A lone arginine projected from a helix beside a patch of leucines on the target, a bacterial rhodanese domain-containing protein. The site also took in an acidic loop and the N-terminal segment of the chain.

The target sequence was: MHTIISRDQLKTLLNRSEELVLVNSLSTEEFEHEHIPGSINIPADEIERLASSLLKEDDLIVVYSSSPRCMISAVAADKLTTIGYENVLRFSGGITEWEAAGFPVEQGYSARGKAA

The starting design was a 93-residue minibinder: MSPSDEEQLRALLDRVAGFSEEYRRIAQLLDDIAAKGPPEGSREYRLFMRIVFIFTVLVEVLERDPGADEYEEQNLAHLLSELEALAREIEAA

The predicted pose of the binder on its target:
């Protein structure tokens, strides 16, 4: 079980938190095409393998995917809570709602993944 | 509780005072946990203050746009469950 947040709630969290980790749960190909600025990529099917190397147990984590009807982020959030992450939120609107609001997106690899 | 953390909690409790019964039940549970005083630096304290922060943001947006949170009922149920579990952990410690 996890909290589901709106686009406006995400914007408010980003403006107020210095330690929020924004996770794109789509494939690496989809992430490289476009993602919300500052996000890292952990594909939903790789969470059990990759989460401990990219996330700390007490991080505030927001997971998103492509659109309101895309359940990939729900699967990702459930996996994160199952393996022990206690502060997992889901942005259900995804990149589609983010872009519809006119907010910027980025392309390319995650800087966090490169710094390993 | 640090003065900063006390301010966060008080602001949240003031915010929800005019809200529905579910919000007031959450506020009461937050007060109960604060009164038990989980130690600063503990996992229970960090989780408690993270919940306060998250709920404050959710409520603040709802105040500006009452229709903004289509998952409101689900989120309240989850929050109540999480707080009840935390309260039991603190009491067992």
């Amino acid at each position: 079980m996890h909290t589901i947040i709106s686009r406006d709630q995400l914007k408010t969290l980003l403006n107020r938190s210095e330690e929020l980790v924004l996770v794109n749960s789509l494939s690496t190909e989809e992430f490289e095409h476009e993602h919300i600025p500052g996000s890292i990529n952990i594909p939903a099917d790789e969470i059990e393998r990759l989460a401990s190397s990219l996330l700390k147990e007490d991080d505030l984590i927001v997971v998103y995917s492509s659109s309101p009807r895309c359940m990939i982020s729900a699967v990702a959030a459930d996996k994160l809570t199952t393996i022990g992450y206690e502060n997992v939120l889901r942005f259900s609107g995804g990149i589609t709602e983010w872009e519809a609001a006119g907010f910027p997106v980025e392309q390319g690899y995650s800087a966090r993944g490169k710094a390993a | 509780m640090s003065p900063s953390d006390e301010e966060q909690l008080r602001a949240l409790l003031d915010r929800v005072a005019g809200f529905s019964e579910e919000y007031r039940r959450i506020a009461q549970l937050l007060d109960d946990i604060a009164a038990k005083g989980p130690p600063e630096g503990s996992r229970e304290y960090r989780l408690f203050m993270r919940i306060v922060f998250i709920f404050t943001v959710l409520v603040e947006v709802l105040e500006r746009d009452p229709g903004a949170d289509e998952y409101e009922e689900q989120n309240l149920a989850h929050l109540l469950s999480e707080l009840e579990a935390l309260a039991r952990e603190i009491e067992a410690a």

All structures and binding outcomes described here were computational predictions, and none was measured. Initially, binder helix 3 lay across target L13, L60 and L89, with salt bridges to target R16, D58 and E86, while helix 4 met the target's N-terminus. Each step mutated the best design so far, termed the baseline, and only improvements were carried forward.

Per the model, the first step, R43S with E60H, probably impaired recognition of the target. On binder helix 3, R43 had formed a salt bridge with target E86, and E60 another with target R16. The variant could not be placed confidently, plausibly because both charge pairs were gone, and it was discarded.

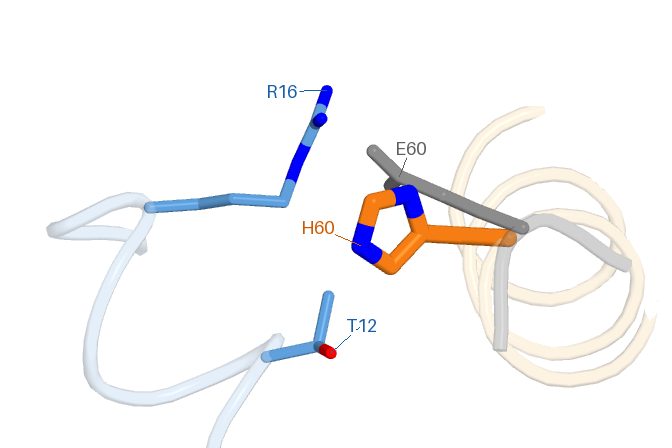
E60H near target T12 and R16, with the old side chain gray, the new one orange and target residues blue. Only one of the repeated predictions is pictured each time, with dashes for its possible hydrogen bonds; the text goes by what most predictions agree on, which may be fewer bonds.

The next step paired Y71H with A85K, which tended to improve predicted binding and became the baseline. In a binder loop, Y71 had rested against target I4 and S92, whereas the smaller histidine touched only I4. Position 85, on helix 4, made no steady contact before or after, so the contacts did not explain the gain.

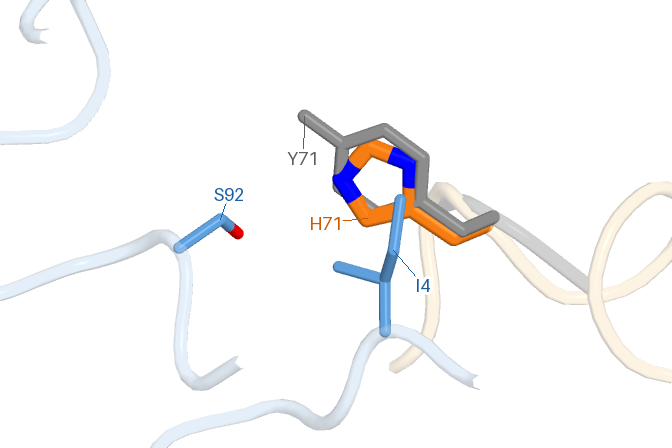
Y71H beside target I4 and S92.

D69M and N75H rendered the binder far less potent in the prediction. Its loop residue D69 had hydrogen-bonded to target Q9, while N75, on helix 4, had lain against target T3 and bonded to the backbone of I4. No reliable complex emerged, perhaps because methionine lacked a polar tip and histidine could not reproduce the amide's geometry.

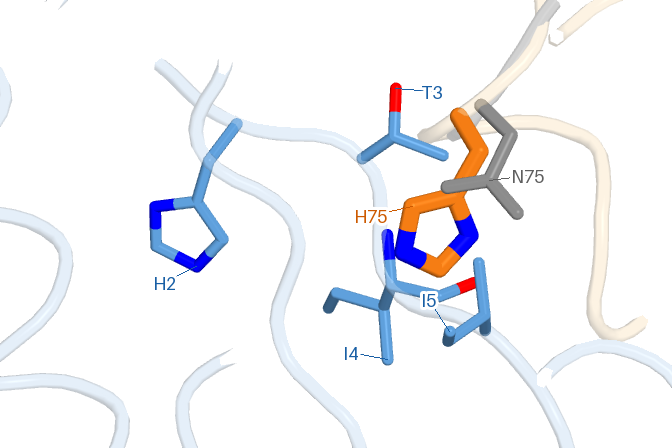
N75H overlaid on the earlier pose, near target H2, T3, I4 and I5.

Following L47I, F53L and Q74R, predicted binding was greatly enhanced, and all three were retained. On helix 4, Q74 had only grazed target I4, but the longer arginine lay against M1 and I4 and hydrogen-bonded to the backbone of H2. On helix 3, L53 kept target L13 and R16 while losing S17, and position 47 stayed marginal. The arginine offered the likeliest explanation, although it was not tested alone.

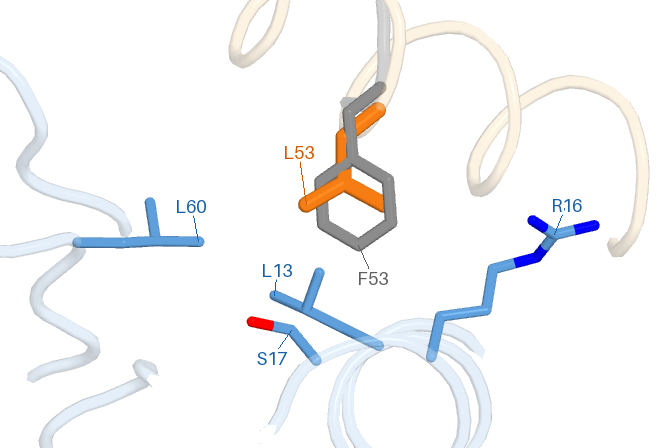
F53L among target L13, R16, S17 and L60.

Our calculations indicated that R74K with N75Q strongly disfavored complex formation. Binder K74 kept the positive charge but none of arginine's steady contacts. Q75 still bonded to the backbone of target I4 and reached Q9, but it left T3, and binder R46 lost its salt bridge to target D58. Shape and length apparently mattered even where the chemistry was conserved.

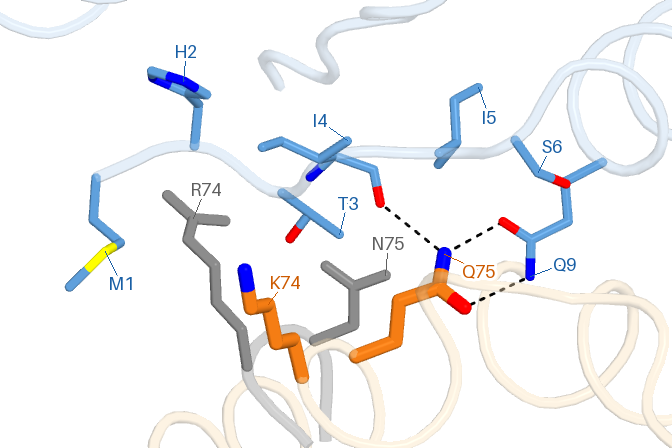
N75Q and R74K along target residues M1 to S6 and Q9.

According to the model, R50L, T56Q and H78W probably impaired recognition severely. Binder R50 had hydrogen-bonded to the backbone of target D58, T56 had brushed target R16, and H78 had covered target M1, H2 and T3. The variant had no dependable placement. Leucine's inability to make that hydrogen bond and tryptophan's bulk were both possible causes.

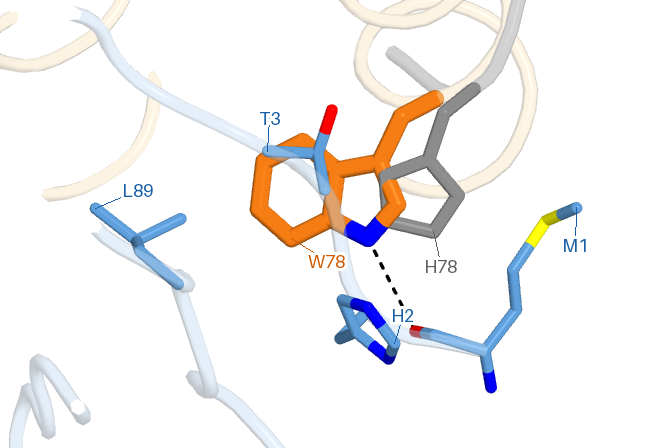
H78W near target M1, H2, T3 and L89.

Next came R46Y with L79K, which tended to worsen modelled binding greatly. Tyrosine removed the charge that had paired binder R46 with target D58, and lysine put a charge on helix 4 where L79 had lightly touched target T3. Either might have unsettled the complex, whose arrangement became uncertain.

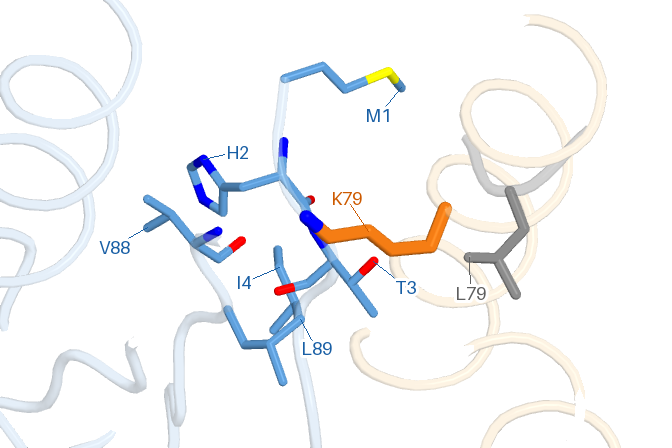
L79K superimposed on the earlier pose, with target M1 to I4, V88 and L89.

H71L and H78W were predicted to make the binder much less potent. Binder L71 still met target I4. W78 gave up target H2, reached L89 and hydrogen-bonded to the backbone of M1, while binder N75 exchanged its packing against target T3 for a hydrogen bond. These contacts did not readily account for the loss, though the large indole may have fitted poorly.

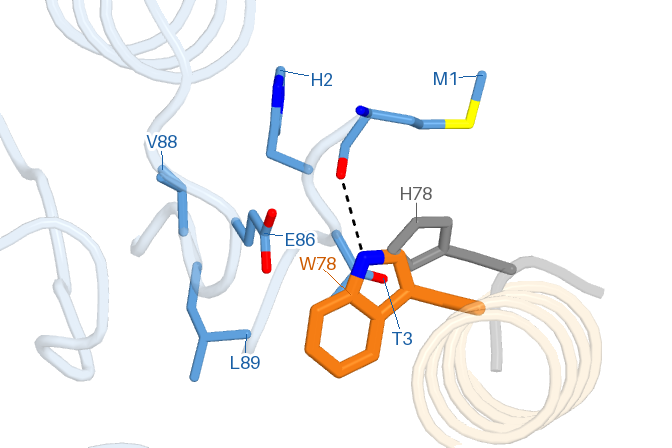
H78W with target M1 to T3, E86, V88 and L89.

After H71M, N75V and H78R, computed binding was sharply reduced. The three original binder residues had together gripped the target from M1 to I4, and without them no convincing pose was found. Valine could not replace the side-chain hydrogen bond from N75 to the target backbone, but its share of the loss was not separable.

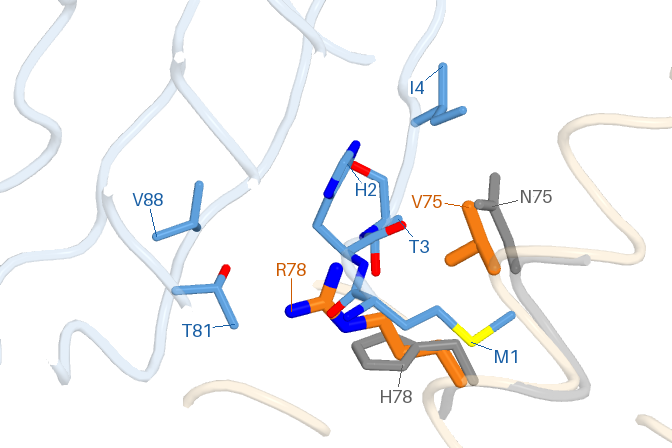
H78R and N75V overlaid on the earlier pose, near target M1 to I4, T81 and V88.

The calculations indicated that R64E with R74Q weighed heavily against complex formation. On helix 3, R64 had hydrogen-bonded to target T12, whereas glutamate found no steady partner. Binder Q74 merely skimmed target H2 and I4, forfeiting arginine's packing and backbone bond. This agreed with a role for R74 without isolating it.

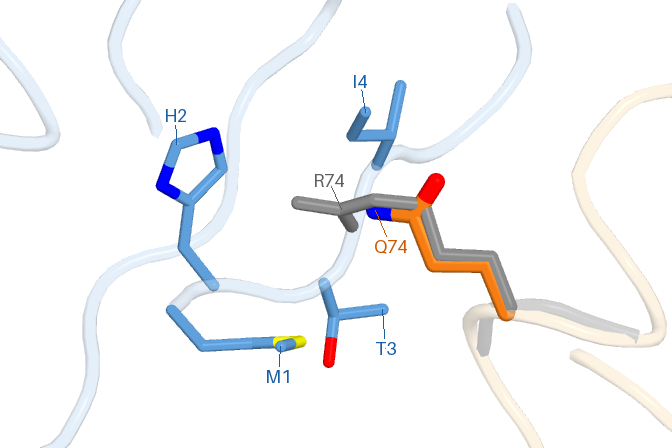
R74Q beside target M1, H2, T3 and I4.

Per the model, R46K with R50N probably enhanced recognition, and the pair entered the baseline. Binder R46 had paired with target D58 alone, whereas lysine lay against D58 and formed salt bridges to both D58 and D59. Binder N50 preserved the bond to the D58 backbone and added one to target N87. The shorter side chains may have let helix 3 settle closer, since binder I47 now met target E86 and binder I54 met target L60.

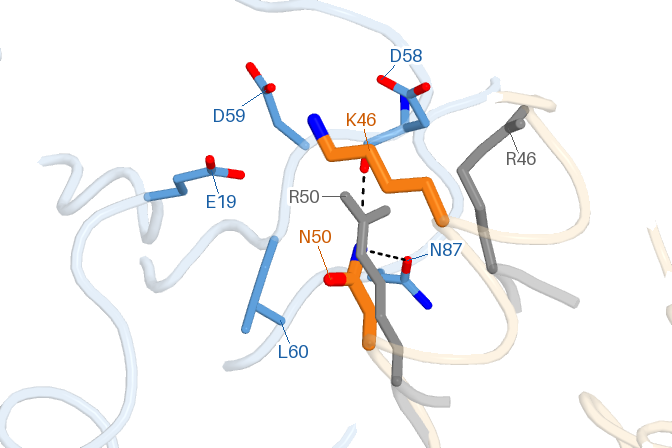
R50N and R46K with target E19, D58, D59, L60 and N87.

A further step combined L79V and K85R on helix 4, which tended to worsen predicted binding substantially. Little changed locally: position 79 still grazed target T3, and R85 kept a salt bridge that K85 had by then formed with target E86. Farther away, binder V57 lost target T12 and binder L58 lost target Q9, suggesting a shift transmitted to helix 3.

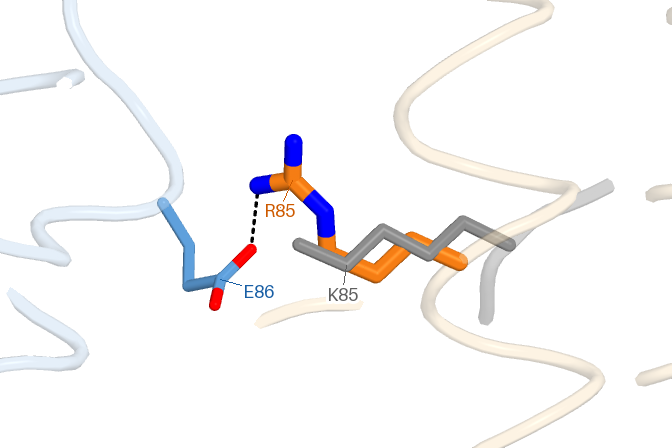
K85R beside target E86.

K46R and L58V rendered the modelled binder far less potent. Binder R46 kept the salt bridges to target D58 and D59 and added E19, but also approached the positive target K56. The shorter V58 scarcely reached target Q9, and binder V61 and R64 lost their contacts with target D8 and T12, respectively. Loosening at this end of helix 3 may have outweighed the added charge pair.

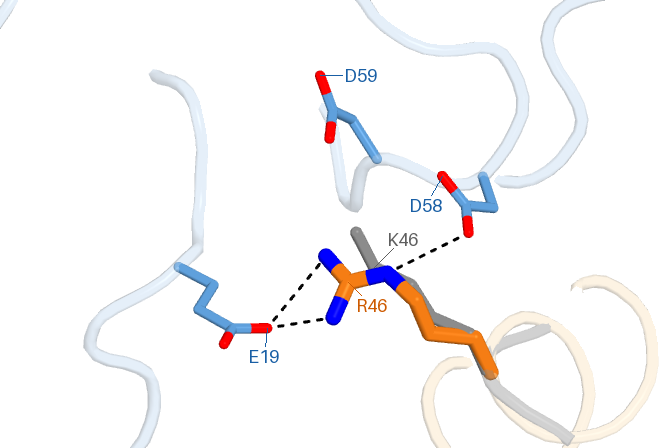
K46R near target E19, D58 and D59.

Following V57I and R74H, predicted binding was reduced. Binder H74 reproduced arginine's contacts, including the bond to the backbone of target H2. I57 kept target Q9 and L13 but lost T12, while binder L58 and V61 drew away from target Q9 and D8, respectively. Isoleucine's extra carbon may have lifted helix 3, although the loss of arginine's charge could also have contributed.

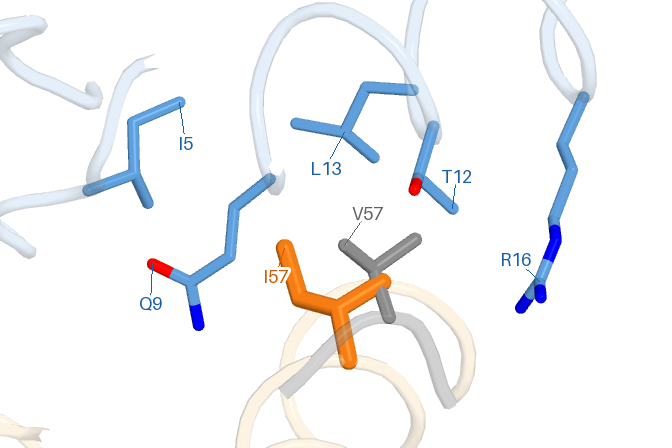
V57I among target I5, Q9, T12, L13 and R16.

Our calculations indicated that I51F with H78V favored complex formation, and both were kept. Binder V78 held target M1 and H2 but released T3, while F51, on helix 3, only skirted target E86 and N87. Binder K46 gained a salt bridge to target E19, and target E86 lost both a repulsive approach from binder E82 and its pairing with binder K85. A compact residue at 78 may have eased the fit, but these mixed changes singled out no cause.

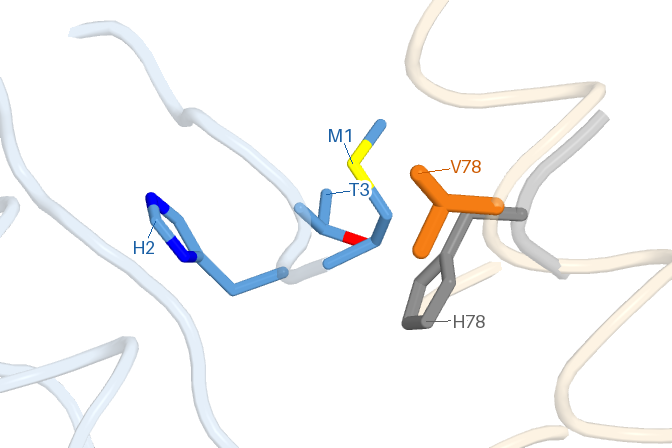
H78V beside target M1, H2 and T3.

In the model, E6R with D65N probably left recognition intact, and the baseline stayed as it was. Neither binder position, 6 on helix 1 or 65 in a loop, had a steady target contact before or after, which presumably explained why their charges mattered little.

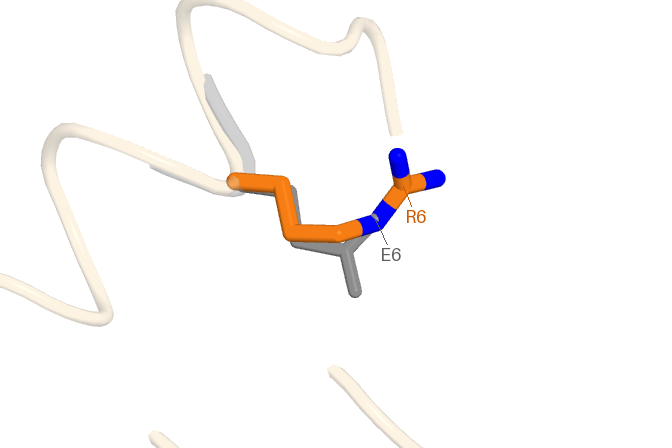
E6R, with no target residue close enough to be drawn.

Then came R43Y with V78L, which tended to worsen computed binding greatly. Binder R43 had formed salt bridges with target E57 and E86, which neutral tyrosine could not supply, and leucine added bulk where V78 had met target M1 and H2. The variant could not be positioned reliably, and either mutation might have been responsible.

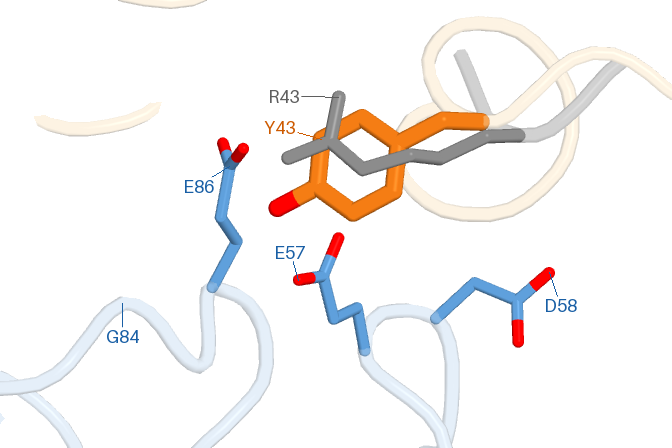
R43Y laid onto the earlier pose, near target E57, D58, G84 and E86.

I54S, L58T and H71V were predicted to leave the binder far less potent. Binder I54 had nestled against target L60 and L89, binder L58 against target Q9, and binder H71 against target I4. No trustworthy pose remained, plausibly because all three side chains shrank and serine offered the target's leucines little nonpolar surface.

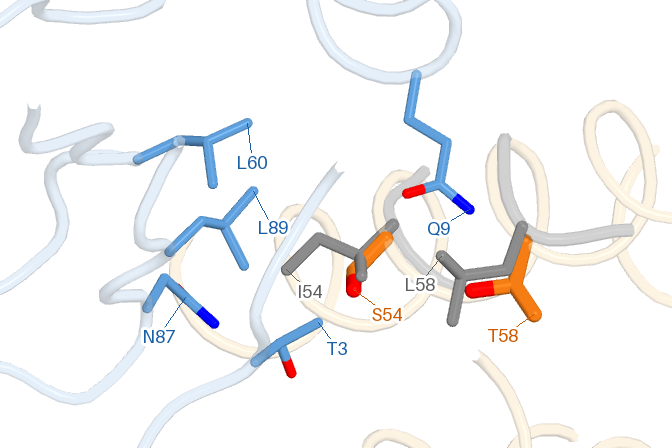
I54S and L58T overlaid on the earlier pose, with target T3, Q9, L60, N87 and L89.

The best design overall was therefore the baseline established by I51F and H78V, which also carried R46K, L47I, R50N, F53L, Y71H, Q74R and A85K. It was predicted to bind far better than the starting design, with a confidently modelled interface.

Its sequence was: MSPSDEEQLRALLDRVAGFSEEYRRIAQLLDDIAAKGPPEGSREYKIFMNFVLIFTVLVEVLERDPGADEHEERNLAVLLSELEKLAREIEAA

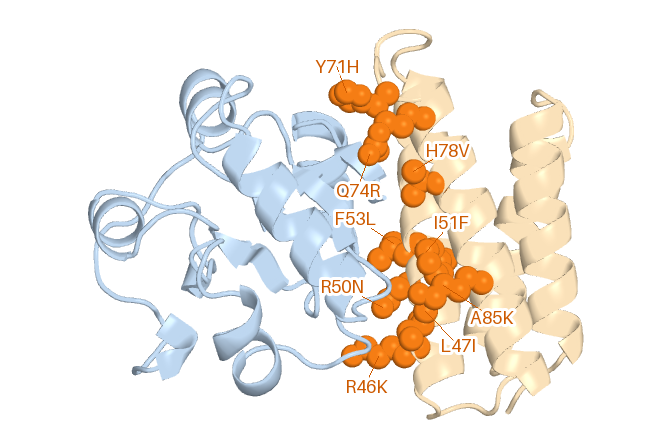
The final complex, with the target pale blue, the binder pale orange and side chains that differ from the start as orange spheres.

Taken together, the predictions favored a binder whose helix 3 presented an aliphatic center: L53, I54, V57, L58 and V61 covered target L60, L89 and the helix around Q9 and L13. Complementary polar groups flanked it. At one end, binder R43 and K46 faced acidic target residues, and N50 hydrogen-bonded to target N87 and the D58 backbone. At the other, binder E60 paired with target R16, binder R64 engaged target D8 and T12, and binder D69 bonded to target Q9. Along the target's N-terminus, the preferred binder had R74 and N75 bonding to the backbone, between H71 and a compact V78.

The predictions disfavored variants that removed the flanking salt bridges, shortened binder positions 54 or 58, replaced R74 or N75, or put tryptophan, arginine or leucine at 78. Because every step changed several residues at once, these preferences were better supported as combinations than as single mutations.